An antibody Fv against a bacterial CENP-V/GFA domain-containing protein

The surface that this antibody covers on its target, a bacterial CENP-V/GFA domain-containing protein, is built mostly from loops and strands. The strands supply small and hydrophobic side chains, while the loops carry prolines, acidic residues and several arginines.

Target sequence: MKIEGGCYCGDVRYESTGEPTAAIQCHCRECQYITGGNPNAIMIVPADGFRFTKGEPKAFARSDLERPVTRLFCPTCGTAIGTRTPNRPDSFIIKIGTLDDPSIYKPQAAIFTIDRQPFHHIPDGLPQFERRAG

Starting Fv: VH: QVQLQQSGPRLVRPSQTLSLTCAISGDSILNVDALWSWIRQSPSRGLEWLGRTDPFNPKANKYAVSVESRITVNPDTSRNQFTLQLNSVTPEDTALYYCAREGTDDERNELEFYWGQGTLVTVSS VL: QSALTQPASVSGSPGQSITISCTGTSSDIGSSNYVHWYQQHPDKAPKVLLYEVNRRASGVSSRFSGSKSGNTASLTISGLQAEDQADYHCQSLSKTGRYVFGGGTKLTVL

Computed backbone of the complex, before any changes:
């Protein structure tokens, strides 16, 4: 499945050719900081099919954590592109707002609902998990 | 505490399908931070990673090149388990088969590794 | 089939240090820090010692340490003890998202 996307200003572009492994809505506090308060809507794709086709994102990882996620964003416009996590070393995690066609995103679960804010929406019938699914 | 319990036949005839099940307790197969795998071990080939399943989309499963034409790993989210099917077996598929989980529970501080008890499968007539 | 090369055997005396190598390619060990080491005693399942090159699993002695340079990962056991006699396996993630094991190393404590 070929997916394309990029940042708001167009300086950073990417493509993914692998089969997406999951579509998730994450409510954790860390995600809220990154999104500006909303849940983080993400698609997980194989890293071996993901590449940047234009520009280079800037990376951030908290130096005070043992196994931090690495967050990639456009250095020009600040758009959060995605993350790499040591917990899924064969995956890249795309933030769905950067997709050229975001309508392909269909969430399969909401996770970390223990951190859910009153204004967060969870679609009817979506499986919910207080932490990671399970 | 996470536990992996394997079940399945110990003797399979050549050309048939080897089928094993791994039942999970203490975690959910839908844990997005866990990797669910099958591994086998034989004297001639040592440890061999066979594949992993992605329970939200099994079409995204990854398999070792050596078996990818013959292997299917099926998640069963309703029973919290996953199965291995290996088609067209030969005596070279005789091995001790393990299912395995690698992942984190609630914190991202360290990885935890759990292996099933192992199932010795003999392929012979 | 193993793509990673380990020595078939290594030996040492109690109190010595030994190192077990695990050599791959730029497509596996050379491309990521996702390298694990397992200890396996006879008739037992493998038990993880180190993950992500040099991180010790819970309960693993500080006598076990790991490193990586280029396409080679190394497991070092200091202060060798009789209970360290076992098989040792390395594992790496490849660029294709597939995992690969080494052929294993039998450690004999003399």

All structures and outcomes here were computed, so the rankings reflect predicted interfaces and not measured affinities. Residues are numbered sequentially along each chain, with no antibody numbering scheme. Each design was made from, and compared with, the best one so far, called the incumbent.

Judged against the starting Fv, the heavy-chain Phe56→Tyr variant's predicted hold on the target was firmer. In CDR-H2, the phenylalanine had rested against the target's Ala22, Ile24, Gln108 and Ala109, with a backbone hydrogen bond to Gln108. Tyrosine kept all of this, while heavy-chain Leu111 lost its packing against target Arg67. A hydroxyl may suit the partly polar edge of this patch, but no new contact explained the gain. This design became the incumbent.

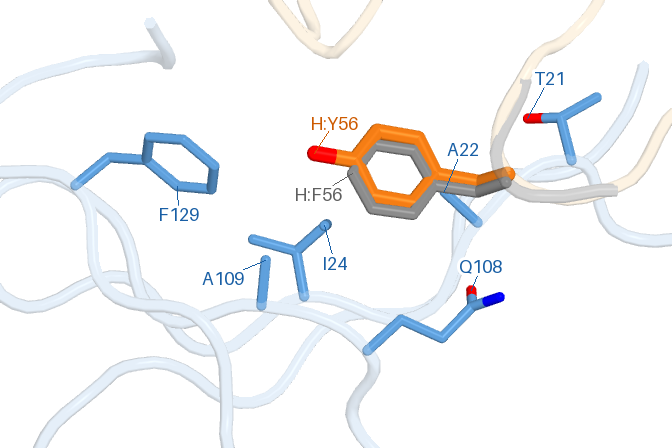
Heavy-chain Phe56→Tyr, with the old side chain in gray, the new one in orange, and target residues including Ala22, Ile24, Gln108 and Ala109 in blue. Dashes in these pictures mark polar contacts in a single prediction; only those that persist from model to model count as bonds in the text.

When heavy-chain Leu30→Thr was made, the binder was predicted to bind far worse. This CDR-H1 leucine had lain against target Phe129, and without it the antibody could not be placed reliably. Threonine is shorter and more polar, so it probably covered the aromatic ring poorly. Leucine stayed.

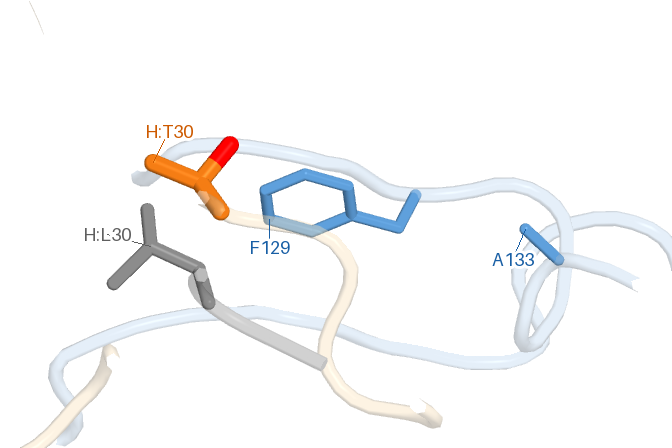
Heavy-chain Leu30→Thr beside target Phe129 and Ala133.

The complex bearing heavy-chain Asn57→Phe was modelled as far looser than the incumbent's. In CDR-H2, the asparagine had hydrogen-bonded to the target's Glu19 and Pro20 backbone while touching its Thr21. No dependable binding arrangement emerged for the variant, which was dropped. A phenyl ring can make neither hydrogen bond, and its bulk may also have been hard to accommodate.

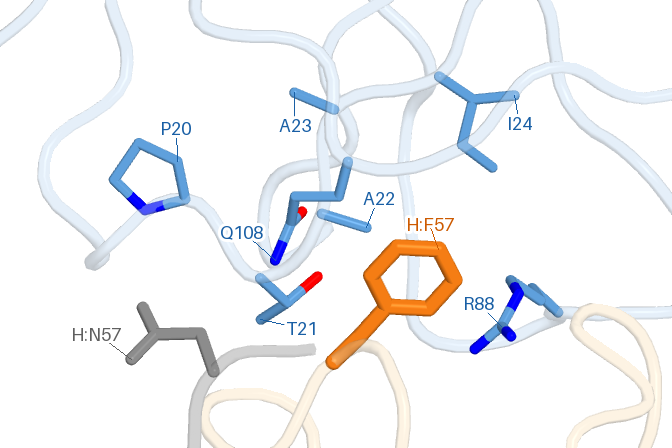
Heavy-chain Asn57→Phe among target residues including Pro20, Thr21, Ala22 and Arg88.

With light-chain Thr96→Asn in place, the binder roughly matched the incumbent in predicted binding. Both side chains at this CDR-L3 position only grazed target Asp48, so exchanging one small polar residue for another presumably mattered little. A hydrogen bond appeared elsewhere, between heavy-chain Asn109 and target Arg67, without evident benefit. The change was not kept.

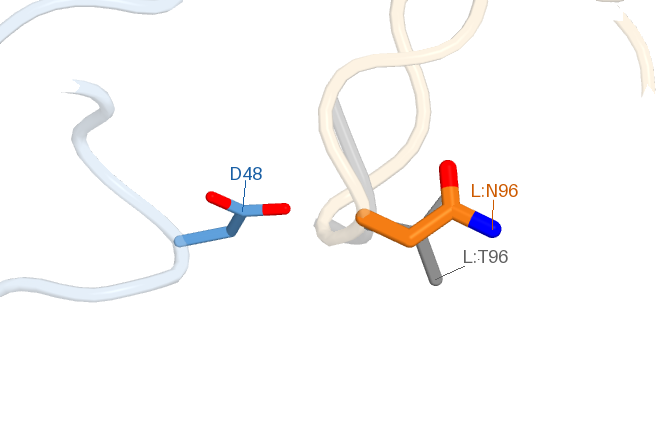
Light-chain Thr96→Asn near target Asp48.

For the heavy-chain Asn31→Glu variant, predicted affinity declined steeply. In the incumbent, this CDR-H1 asparagine made only glancing contact with target Arg132 and Ala133, yet the variant had no trustworthy position on the target. Such light contacts did not explain so large a loss. A nearby arginine was evidently no guarantee that an acid would help, and asparagine remained.

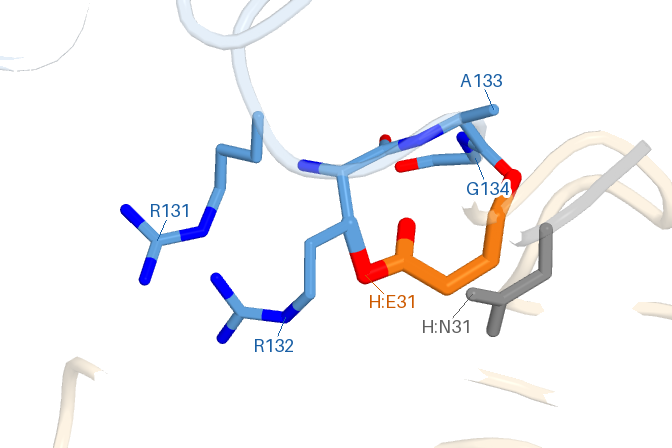
Heavy-chain Asn31→Glu alongside target Arg131, Arg132, Ala133 and Gly134.

Under heavy-chain Asp33→Gly, interaction with the target was computed to be strongly disfavoured. The aspartate, also in CDR-H1, had sat against target Asn87 and Arg132 and formed a salt bridge with the latter. Glycine removes both the charge and the packing surface, and frees the backbone as well. Any of these could explain why the modelled complex became uncertain. The incumbent stood.

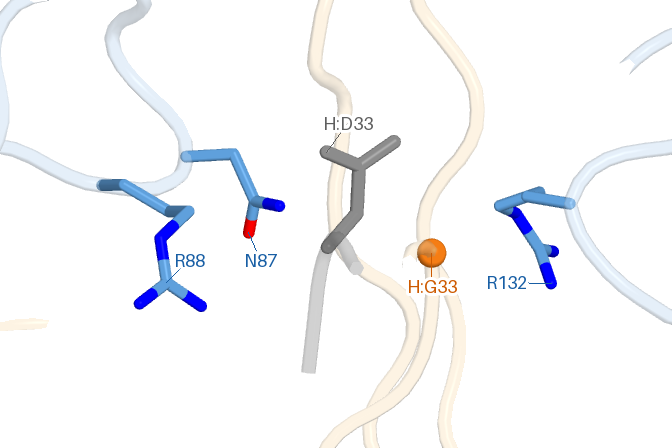
Heavy-chain Asp33→Gly with target Asn87, Arg88 and Arg132.

Compared with the incumbent, the design carrying heavy-chain Asn57→Gln + light-chain Tyr51→Phe had a far looser predicted hold. It yielded no convincing complex and was set aside. Glutamine keeps the amide that had bonded to target Glu19 and Pro20, but its extra methylene may have pushed that group out of register. The light-chain framework tyrosine had only brushed target Arg67. That made the heavy-chain change the likelier cause, although the two were not separated.

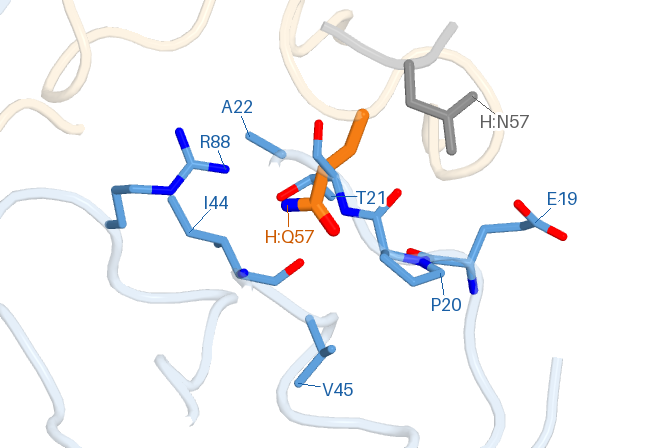
Heavy-chain Asn57→Gln, laid onto the earlier design's pose, near target residues including Glu19, Pro20 and Thr21.

When heavy-chain Asn57→Ser was made, the binder was expected to bind worse. Serine preserved the hydrogen bond to the target's Pro20 backbone and the contact with its Thr21, but lost the bond to Glu19. It was probably too short to reach both partners. Taken with phenylalanine and glutamine, this suggested that the site needed a hydrogen-bonding group at a particular distance from the backbone. Asparagine was retained.

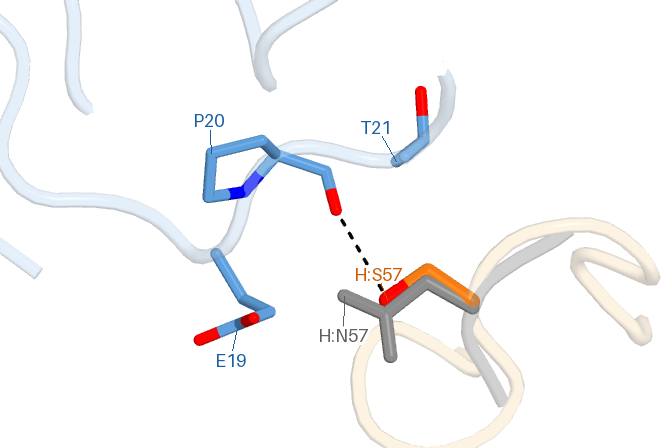
Heavy-chain Asn57→Ser beside target Glu19, Pro20 and Thr21.

The complex formed with heavy-chain Asp33→Tyr was predicted to be much looser than the incumbent's. Its geometry could not be assigned with confidence, and the change was discarded. Tyrosine offers ample surface for packing but cannot replace the salt bridge to target Arg132. Since a large residue and a minimal one both fared badly, the simplest inference was that the compact carboxylate mattered.

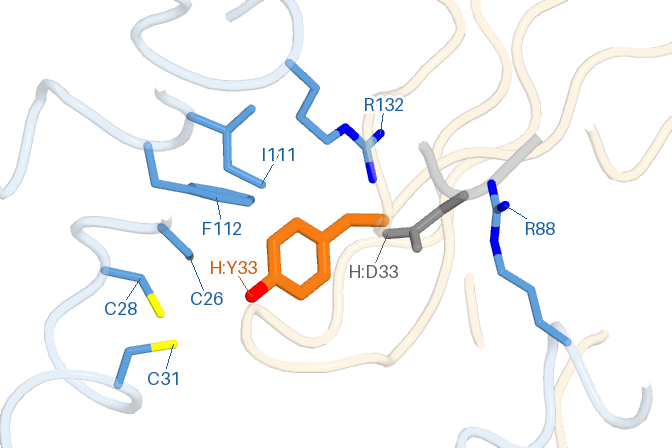
Heavy-chain Asp33→Tyr among target residues including Arg88, Ile111, Phe112 and Arg132.

With heavy-chain Asn109→Phe + Leu111→Trp in place, the binder underperformed the incumbent in the prediction. Both original CDR-H3 residues had been at the fringe of the interface, near target Arg67. Phenylalanine stayed peripheral, whereas tryptophan settled against target Arg67 and Asn87, and heavy-chain Asn31 gained a backbone hydrogen bond with target Ala133. These added contacts did not account for the decline. Two bulky rings might have strained the loop, but neither could be blamed individually, and neither was kept.

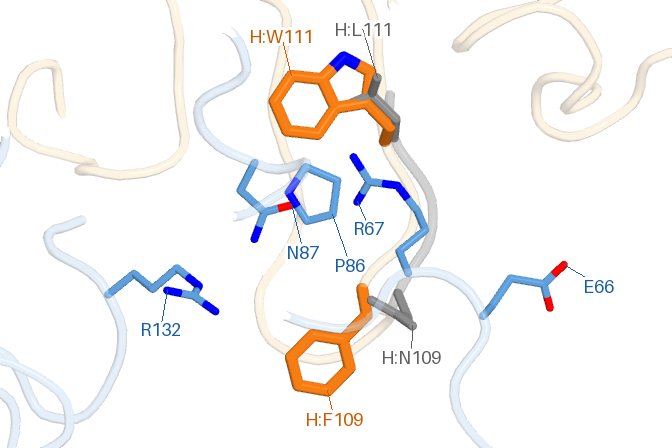
Heavy-chain Asn109→Phe + Leu111→Trp with target Glu66, Arg67, Pro86, Asn87 and Arg132.

For the heavy-chain Thr104→Ile variant, computed affinity improved. This CDR-H3 threonine had hydrogen-bonded to target Asn87. Isoleucine gave up that bond and instead packed against both Asn87 and Arg132, while heavy-chain Val32 gained a backbone-to-backbone hydrogen bond with target Arg132. Polar side chains can be good packing partners, especially arginine with its long hydrocarbon stem, and a snug fit here may have been worth more than a hydrogen bond that water could also supply. This design, still carrying heavy-chain Tyr56, became the incumbent.

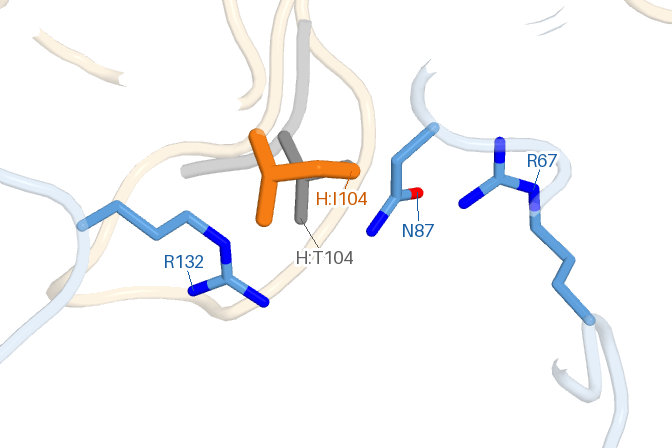
Heavy-chain Thr104→Ile near target Arg67, Asn87 and Arg132.

Under heavy-chain Asp54→Tyr + Ile104→Val, the modelled interaction was favoured over the incumbent's. In CDR-H2, the aspartate had touched target Thr21 and formed a salt bridge with target Arg88. Tyrosine kept the Thr21 contact and traded the bridge for packing and a hydrogen bond with target Asp90. Valine retained isoleucine's two partners. Elsewhere, heavy-chain Asn109 gained a backbone hydrogen bond to target Arg67, and light-chain Leu93 lost its packing against target Asp90. Replacing an acid near Asp90 with a hydrogen-bond donor plausibly helped, but the improvement could be credited only to the pair. Both changes passed into the new incumbent.

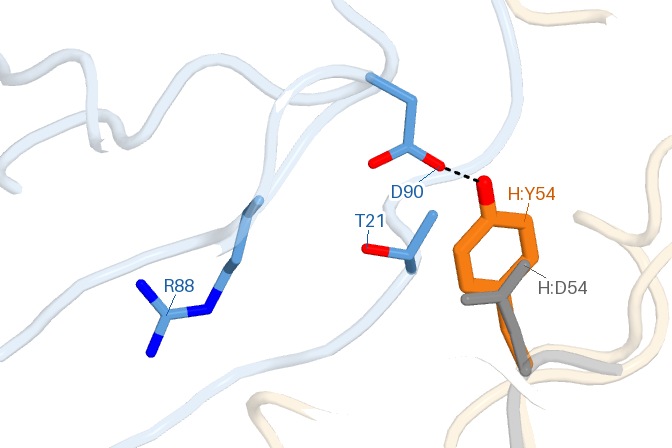
Heavy-chain Asp54→Tyr with target Thr21, Arg88 and Asp90.

Judged against that incumbent, the heavy-chain Asn109→Trp variant's predicted hold was neither appreciably firmer nor looser. The hydrogen bond to target Arg67 came from this residue's backbone and survived, which probably explained the tolerance for so different a side chain. Heavy-chain Leu35 picked up a contact with target Pro89, to no clear advantage. The change was not adopted.

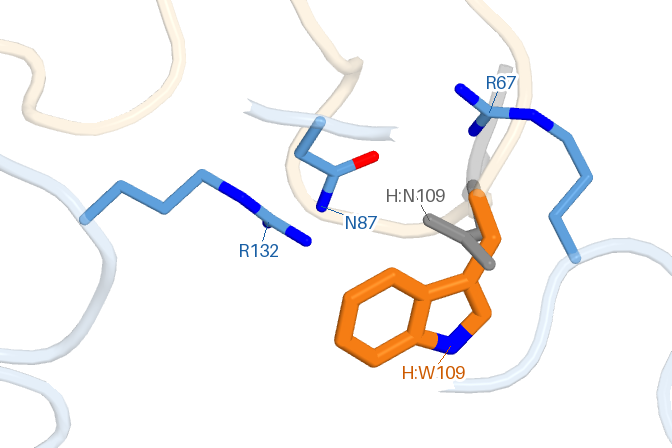
Heavy-chain Asn109→Trp near target Arg67, Asn87 and Arg132.

When heavy-chain Tyr54→Ile was made, the binder was predicted to bind worse. Isoleucine still met target Thr21 but lost both the packing and the hydrogen bond with target Asp90, and new packing between heavy-chain Asn31 and target Ala133 did not compensate. This supported a role for tyrosine's reach and hydroxyl, though it did not test tyrosine against the original aspartate. Tyrosine stayed.

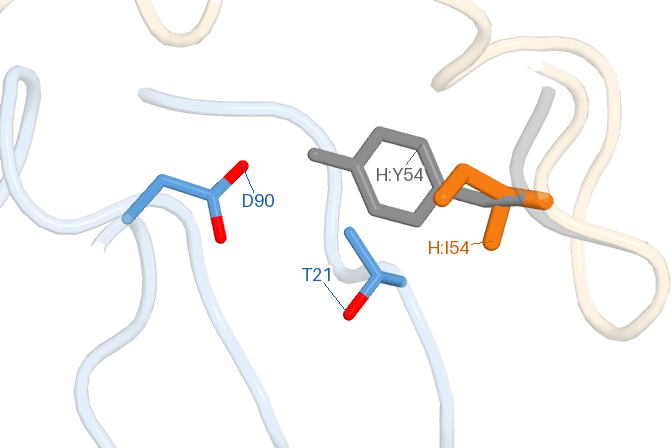
Heavy-chain Tyr54→Ile beside target Thr21 and Asp90.

The best design overall differed from the start by heavy-chain Asp54→Tyr + Phe56→Tyr + Thr104→Val. It was predicted to bind far better than the starting Fv, and its interface was modelled with confidence.

Final Fv: VH: QVQLQQSGPRLVRPSQTLSLTCAISGDSILNVDALWSWIRQSPSRGLEWLGRTYPYNPKANKYAVSVESRITVNPDTSRNQFTLQLNSVTPEDTALYYCAREGVDDERNELEFYWGQGTLVTVSS VL: QSALTQPASVSGSPGQSITISCTGTSSDIGSSNYVHWYQQHPDKAPKVLLYEVNRRASGVSSRFSGSKSGNTASLTISGLQAEDQADYHCQSLSKTGRYVFGGGTKLTVL

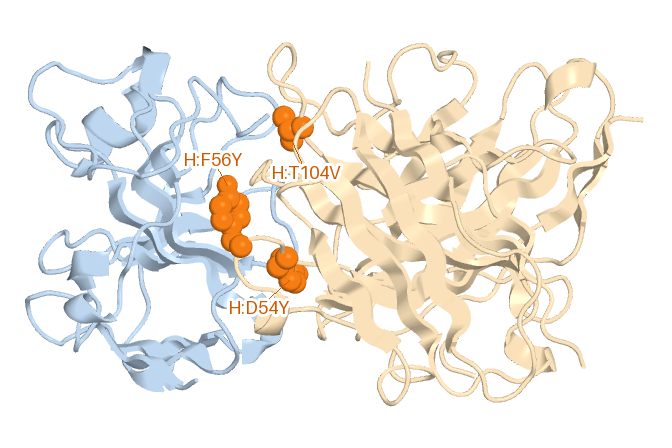
The whole final complex, with the target in pale blue, the binder in pale orange, and heavy-chain Tyr54, Tyr56 and Val104 as orange spheres.

In CDR-H2, the predictions favoured heavy-chain Tyr56 over the target's Ala22, Ile24 and Ala109, heavy-chain Tyr54 reaching target Asp90, and heavy-chain Asn57 bridging target Glu19 and Pro20. Around target Asn87 and Arg132, they favoured an aspartate at heavy-chain position 33 and a branched hydrophobic residue, valine or isoleucine, at 104. In CDR-H1 they also preferred heavy-chain Leu30, against target Phe129, and the neighbouring Asn31. Light-chain Glu52 and Arg55 formed salt bridges with target Arg67 and Glu66, respectively, although their importance was not tested.

The changes to avoid, by the same predictions, were removing the acid at heavy-chain position 33, adding one at 31, putting a small polar residue at 30, resizing the asparagine at 57, and trading the tyrosine at 54 for isoleucine. Extra aromatic bulk brought no gain at heavy-chain position 109 alone and a loss when placed at 109 and 111 together. In the models, this target favoured side chains whose length and polarity matched a particular partner over those that simply added surface.